# Editing a nanobody against a lasso peptide biosynthesis B2 protein

Target, the lasso peptide biosynthesis B2 protein from Bacteroides: MRSNRKKVRYLYKFAQISFKEKMFLLEAVYFLLYFEAYLYFASFHSCIKKLQVRNTEMRDNVELLKTVKVAIRRGNKLAFWDNKCLVCSLAARRMLEKRGISSTLHLGVRYASAHEMEAHSWLTVGDFHVTPNTDNSFKEIHQL

Starting nanobody, numbered sequentially along the chain: EVQLVESGGGLVQAGGSLRLSCVASGIGFGMLMMAWYRQPPGNERDWVATIILDVISYADSVKGRFTVSRDNAKNTLYLQMNSLEPEDTATYYCWDLLRKIWGQGTLVTVSS

Here is the predicted structure of the unmutated complex.
Amino acid sequence: MRSNRKKVRYLYKFAQISFKEKMFLLEAVYFLLYFEAYLYFASFHSCIKKLQVRNTEMRDNVELLKTVKVAIRRGNKLAFWDNKCLVCSLAARRMLEKRGISSTLHLGVRYASAHEMEAHSWLTVGDFHVTPNTDNSFKEIHQL
Amino acid sequence: EVQLVESGGGLVQAGGSLRLSCVASGIGFGMLMMAWYRQPPGNERDWVATIILDVISYADSVKGRFTVSRDNAKNTLYLQMNSLEPEDTATYYCWDLLRKIWGQGTLVTVSS
Repeated sequence: MRSNRKKVRYLYKFAQISFKEKMFLLEAVYFLLYFEAYLYFASFHSCIKKLQVRNTEMRDNVELLKTVKVAIRRGNKLAFWDNKCLVCSLAARRMLEKRGISSTLHLGVRYASAHEMEAHSWLTVGDFHVTPNTDNSFKEIHQL
Repeated sequence: EVQLVESGGGLVQAGGSLRLSCVASGIGFGMLMMAWYRQPPGNERDWVATIILDVISYADSVKGRFTVSRDNAKNTLYLQMNSLEPEDTATYYCWDLLRKIWGQGTLVTVSS
């Protein structure tokens, strides 16, 4: 019963967004699937290479950054699988790279408990967080 | 689904050495952010070392005696343990920080 109500709600929201937003959403879903599969099947070397993807052009376009952020968030909610923070960040980075925007991929760690350390990734363009550093509890250890 | 399998544990005399291995089974994607933990008998798990990409950190109690390394070709994480002491007796686990999965553990016993 809740599953059908959620699906009807998502269909309603999808119909209300603009054509441009629909196209960005479809692109986001494509890259989320692509990177989920890539990280699942790729070797260690290939994973490192993808994490180091670079773009030499920088542009500050807040409207585009917001559009990509929303598209990734919507795509992640529509997926029937759990997308990890890294998959979301890589998908967002690829969408921005296609549009000539350089971004910074951050990797950080925190203690989830006294005996467990966990990692997180997030993506920024300048001060704008395209994918979030959750509650800012992760200590950054590396940038790409 | 990724599973982590530790091996290389066993009985060793104080002052000895062991090398533990942690292999990711089922897929080929890398062990990008990994850690070693240990659980002494009757105690809680303790952090031993972390490797994140190429950055390695150690707990003070093992620094200088233990070394973490990775063999990219074999998709294997290693823990070289030297100058072992009875206090190093524990079940050793590898931990994937991104996937939040534990290995099965391998028992190391150091006799005096």

All structures and binding outcomes here are computed predictions, untested by experiment.

Step 1. As a result of F29L in CDR1 and L98P in CDR3, predicted affinity held about level. Binder F29 had packed against target L39 and C47 and made a backbone hydrogen bond with A42, whereas leucine only grazed Y40. Proline gave up the contact with target A119. The pose shifted and binder M33 reached target L86, so repacking may have offset the losses.

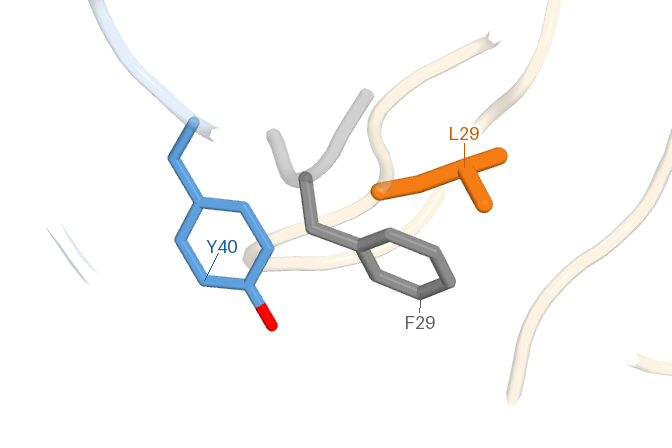
F29L near target Y40, with the old binder overlaid on the new pose; old side chains are gray, new ones orange and target residues blue. The close-ups each come from a single predicted structure, whose polar contacts are dashed; only those that persist from model to model count as bonds in the text.

Step 2. After L97R and K100S in CDR3, the binder showed a loss in predicted affinity. Binder L97 had lain along target M117, E118 and A119, and K100 had formed a salt bridge with E118. The variant could not be placed reliably, leaving either the new charge or the removed one as a possible cause.

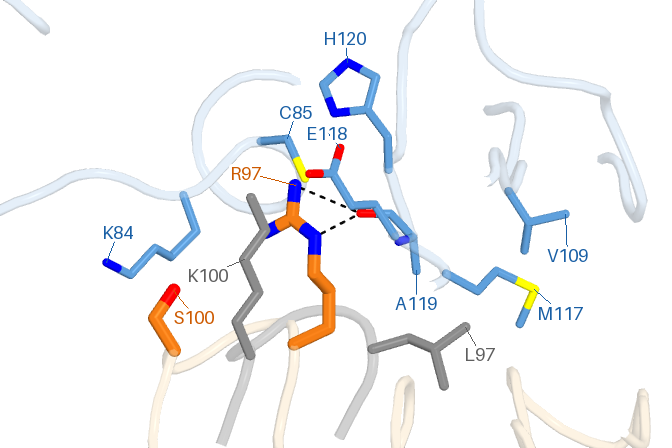
L97R and K100S near target M117, E118 and A119.

Step 3. Compared with the best design so far, the binder carrying L97I and L98G showed little change in predicted affinity. Isoleucine still covered target M117 through A119 in a shifted pose, but without leucine's backbone hydrogen bond to A119. Glycine made no lasting contact. Apparently neither that bond nor the side chain at 98 was essential.

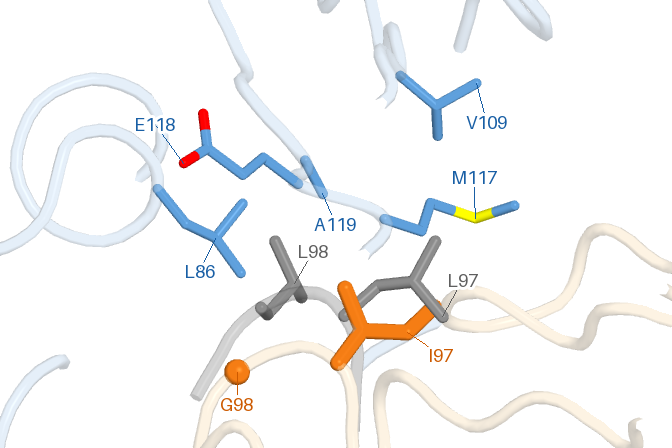
L97I and L98G near target M117, E118 and A119.

Step 4. With F29L and L97M, modelled affinity stayed about the same. Binder L29 retained only the packing on target L39. Methionine, flexible and nonpolar, reproduced the contacts of L97, including the backbone bond, and seemed an adequate substitute.

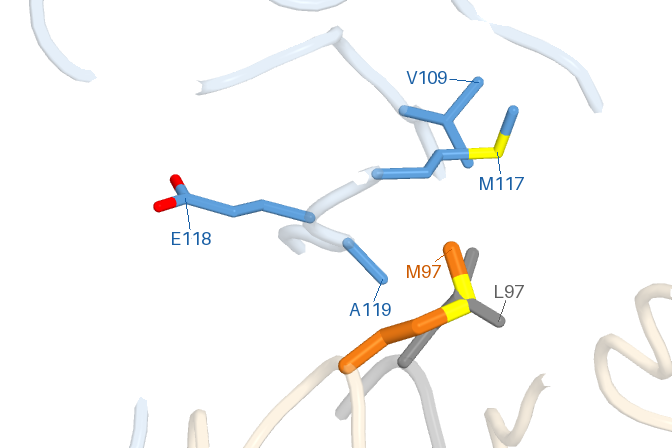
L97M beside target M117, E118 and A119.

Step 5. After G30D in CDR1 and I52V in CDR2, the binder was predicted to bind more weakly. Binder G30 had skimmed target A42, S43, F44 and C47, while I52 had rested on I141. No dependable pose emerged. A charge beside a largely nonpolar patch could have been costly, as could shortening residue 52.

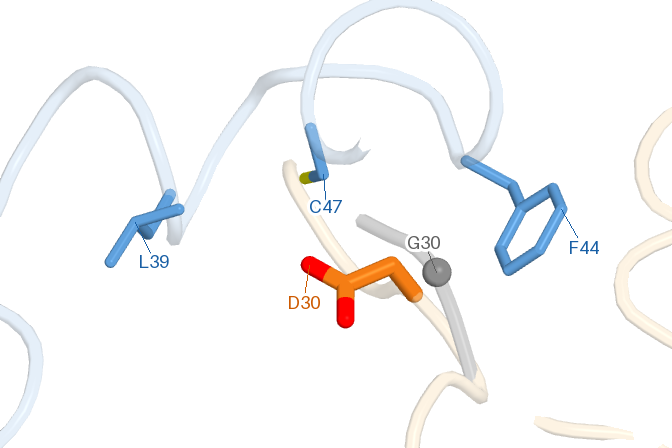
G30D near target L39, F44 and C47, with the variant overlaid on the earlier pose.

Step 6. The binder carrying F29I and R99L roughly matched the best design so far in predicted affinity. Isoleucine touched target L39 and K84 but dropped the C47 contact and A42 bond. Binder R99 had put a positive charge near target K84, and leucine packed against that lysine instead. Removing the likely repulsion brought no net benefit in this pairing.

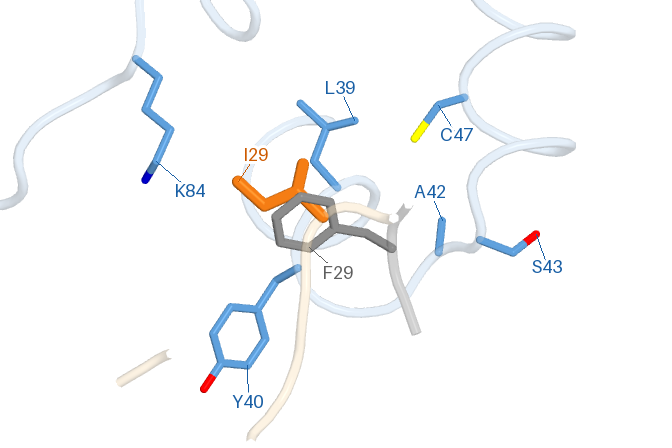
F29I near target L39 and K84.

Step 7. As a result of T50L and L53F in CDR2, computed affinity barely moved. Binder T50 had brushed target M117, and leucine found no regular partner. Residue 53 went from touching target L107 and H142 to touching F44, I48, L51, L86 and L107. This hydrophobic surface accommodated the ring, but the pose shifted and binder L98 left target A119, perhaps cancelling any benefit.

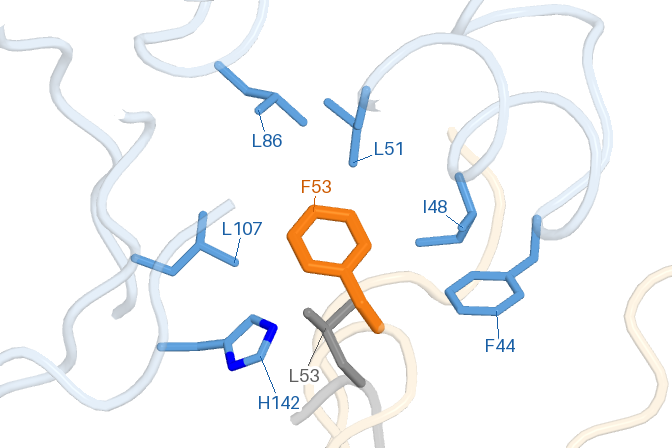
L53F among target F44, I48, L51, L86 and L107.

Step 8. After W95I and L97I in CDR3, the binder lost predicted affinity. Binder W95 had hydrogen-bonded to the backbone of target M117, which an isoleucine side chain cannot do, and the variant's pose was too uncertain to read. Since L97I was tolerated in step 3, suspicion fell on removing the large tryptophan, although that edit was never tested alone.

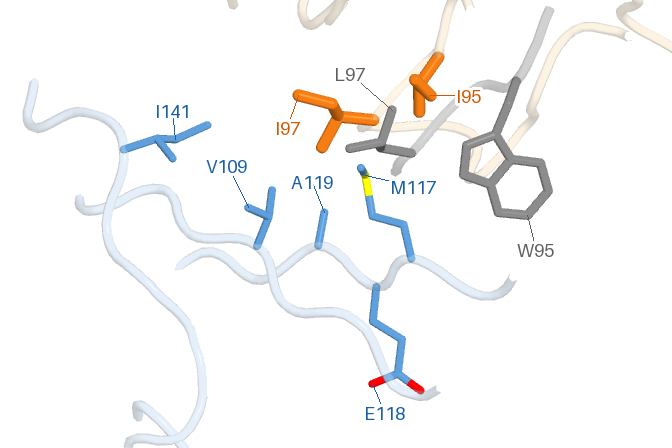
W95I and L97I near target M117, E118 and A119.

Step 9. Relative to the best design so far, the binder carrying L97P alone showed weaker predicted binding. Leucine's fit along target M117 through A119 gave way to no reliable pose. Proline lacks a backbone NH, but step 3 had managed without the A119 bond, so its rigid ring may also have distorted CDR3.

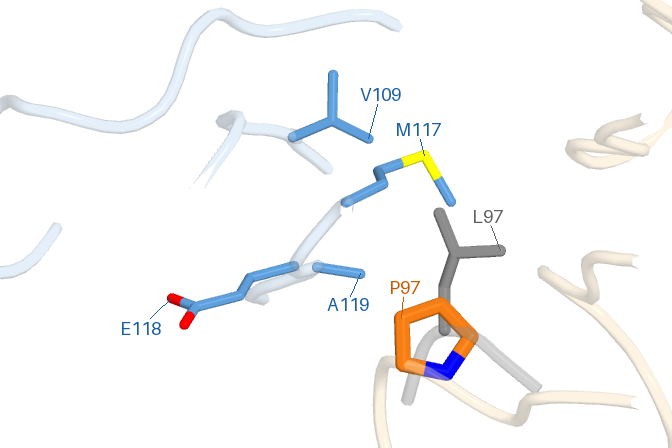
L97P near target M117, E118 and A119.

Step 10. With F29L alone, predicted affinity held. Leucine packed against target L39 and L86, losing C47, and the backbone hydrogen bond moved from target A42 to L39. Position 29 evidently did not need an aromatic ring.

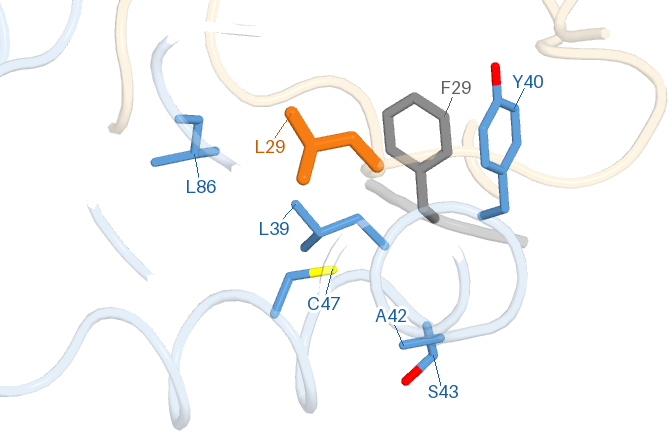
F29L near target L39, A42 and L86.

Step 11. After L53R in CDR2 and R99N in CDR3, the binder fell behind in modelled affinity. Binder L53 had packed against target L107 and H142, and R99 had sat near K84. The variant had no trustworthy pose. A charge on the hydrophobic surface that accepted phenylalanine in step 7 was a plausible cause, though R99N may have contributed.

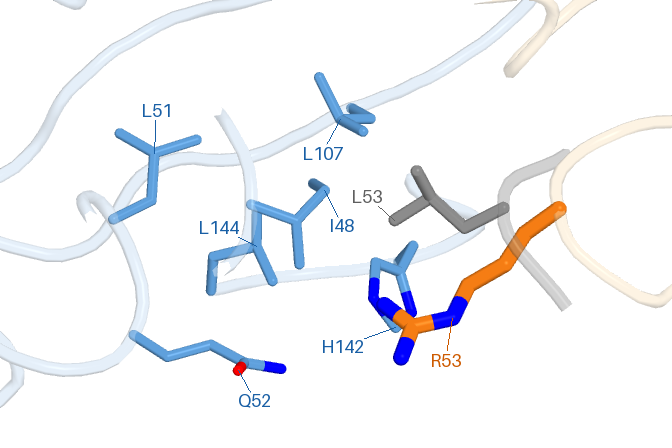
L53R near target I48, L51, L107 and H142.

Step 12. The binder carrying I52L and S57L in CDR2 showed a gain in predicted affinity and became the best design so far. Binder L52 kept isoleucine's contact with target I141 and added V109, while V55 reached target H142. Residue 57 had no stable contact before or after. Leucine's different branching may have suited the nonpolar strand surface, but the two edits were not separated, and both were carried forward.

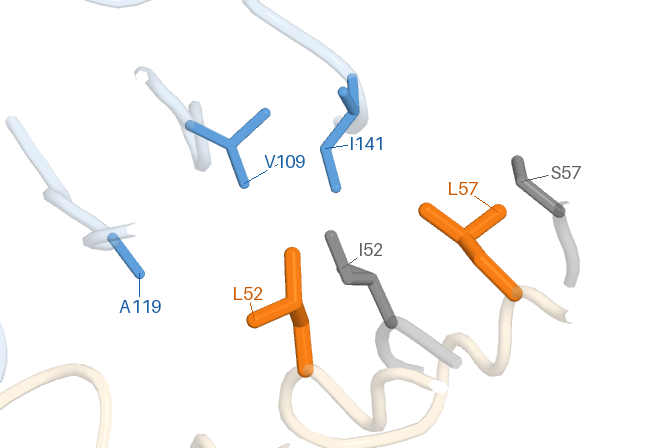
I52L and S57L with target V109, A119 and I141.

Step 13. As a result of G30M in CDR1, predicted affinity was essentially unchanged. Glycine had only grazed target L39, whereas methionine packed against L39, A42, S43, F44 and C47. Binder W102 lost a hydrogen bond to target E116, but the contacts did not clearly explain why so much added packing achieved so little. The edit was not kept.

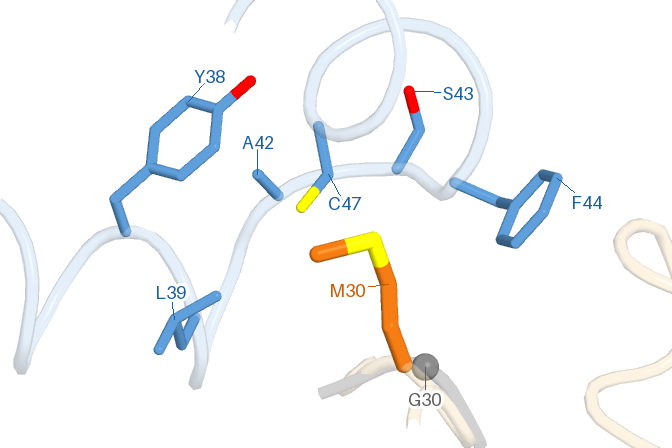
G30M beside target L39, A42, S43, F44 and C47, with the old binder overlaid on the new pose.

Step 14. After L97Y in CDR3, the binder showed a large gain in predicted affinity, and the edit was retained. Leucine had packed along target M117 through A119. Tyrosine kept E118 and A119 and hydrogen-bonded to the M117 backbone, while binder W95 lost its own bond there. Binder L32 also gained target F44 and C47. Tyrosine pairs a flat packing surface with a polar hydroxyl, which probably suited a strand with exposed backbone.

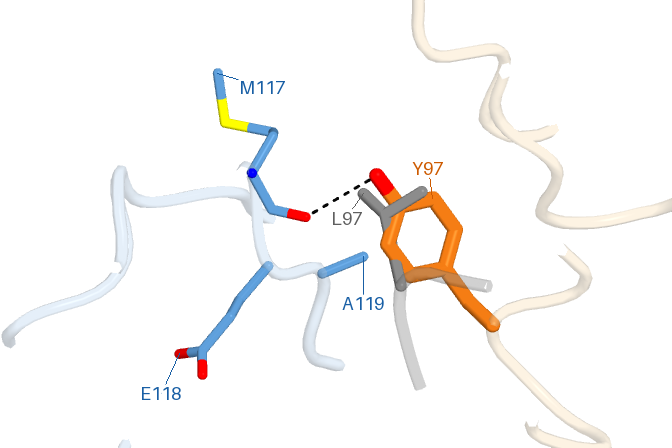
L97Y against target M117, E118 and A119.

Step 15. Compared with the best design so far, the binder carrying M33W in CDR1 and I56A in CDR2 gained predicted affinity, and both edits were kept. Methionine had only brushed target L86, L107, A119 and H120. Tryptophan packed against all four, plus C85 and S121, while residue 56 had no persistent contact in either form. Filling a loosely occupied hollow was the likelier explanation, though an indirect effect of I56A remained possible.

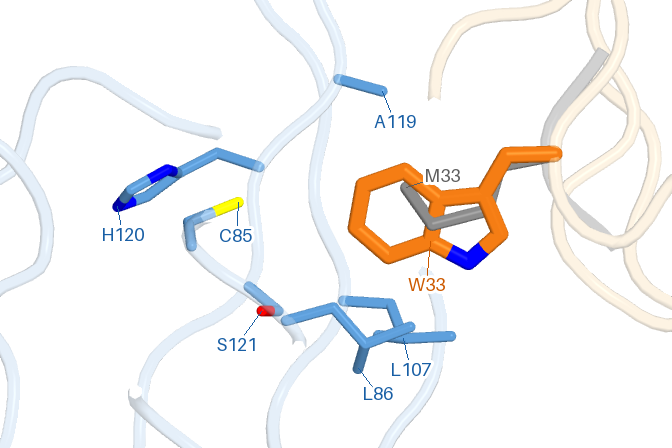
M33W among target C85, L86, L107, A119, H120 and S121.

Step 16. As a result of L32W in CDR1 and L98I in CDR3, predicted affinity decreased. Residue 32 kept target F44 but traded C47 for H45. Residue 98 left target K84 and L86 for F44 and a backbone hydrogen bond to N83. Binder W33 lost target C85 and L86, suggesting that the pair had disturbed its seating. Neither edit was kept.

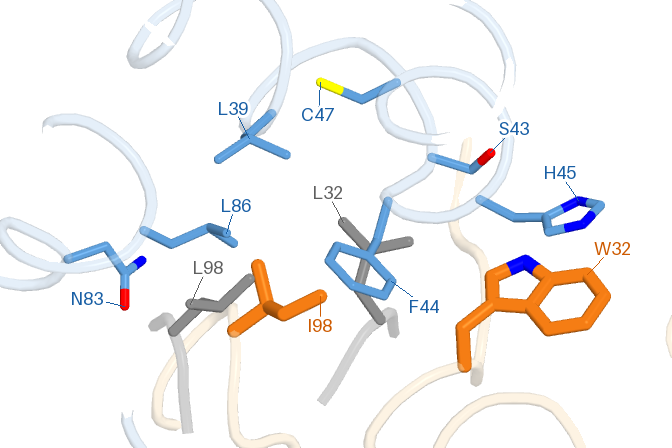
L32W and L98I near target F44, H45, C47, N83 and L86.

Step 17. After L52F and L57I in CDR2, the binder was expected to bind more weakly than the best design so far. Binder L52 had by then been touching target L107, A119 and I141; phenylalanine kept only L107 and added L51. Residue 57 contacted target V109 both before and after. Binder W33 lost target C85 and Y97 lost E118, so the bulkier ring may have displaced its neighbors.

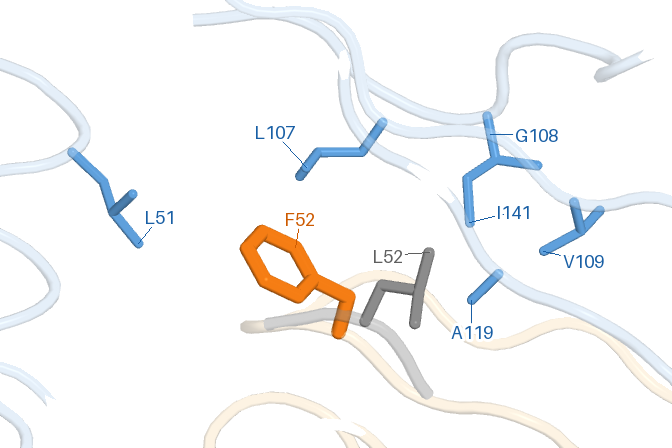
L52F near target L51, L107, A119 and I141.

The best design overall came from step 15 and carried M33W, I52L, I56A, S57L and L97Y. Its predicted binding was far better than that of the start, with moderate confidence in the modelled interface.

Final sequence: EVQLVESGGGLVQAGGSLRLSCVASGIGFGMLWMAWYRQPPGNERDWVATILLDVALYADSVKGRFTVSRDNAKNTLYLQMNSLEPEDTATYYCWDYLRKIWGQGTLVTVSS

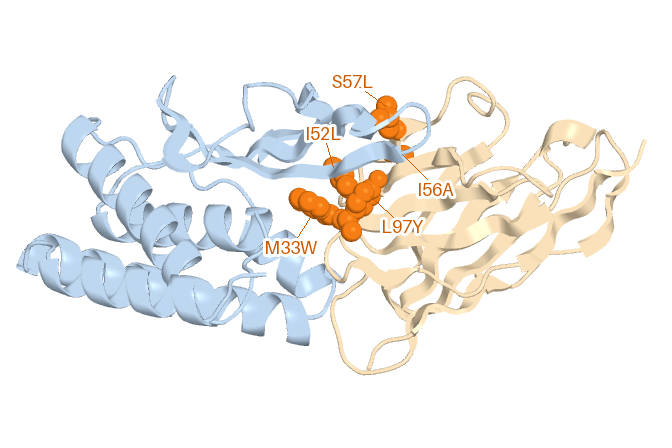
The final complex, with the target pale blue, the binder pale orange and side chains that differ from the start as orange spheres.

For this target, the predictions favored hydrophobic packing across its helices and strands, with hydrogen bonds to the backbone of M117. The clearest preference was tyrosine at binder 97, lying along target E118 and A119. The best design also placed tryptophan at 33 among target C85, L86, L107 and A119, and leucine at 52 against L107, A119 and I141, though each arrived with a second edit. Around them, binder L32 and L53 covered the nonpolar surface spanning target F44 to L51, L98 met target K84 and L86, and framework Y37, D46 and W47 held target H115 through M117. Binder 29 accepted several hydrophobic side chains.

The predictions argued against proline at 97. Less certainly, because the edits came in pairs, they disfavored charges at 30, 53 and 97, replacing W95, valine at 52, and bulky rings at 32 and 52. Extra contacts alone, as at 30 and 53, did not ensure a predicted gain.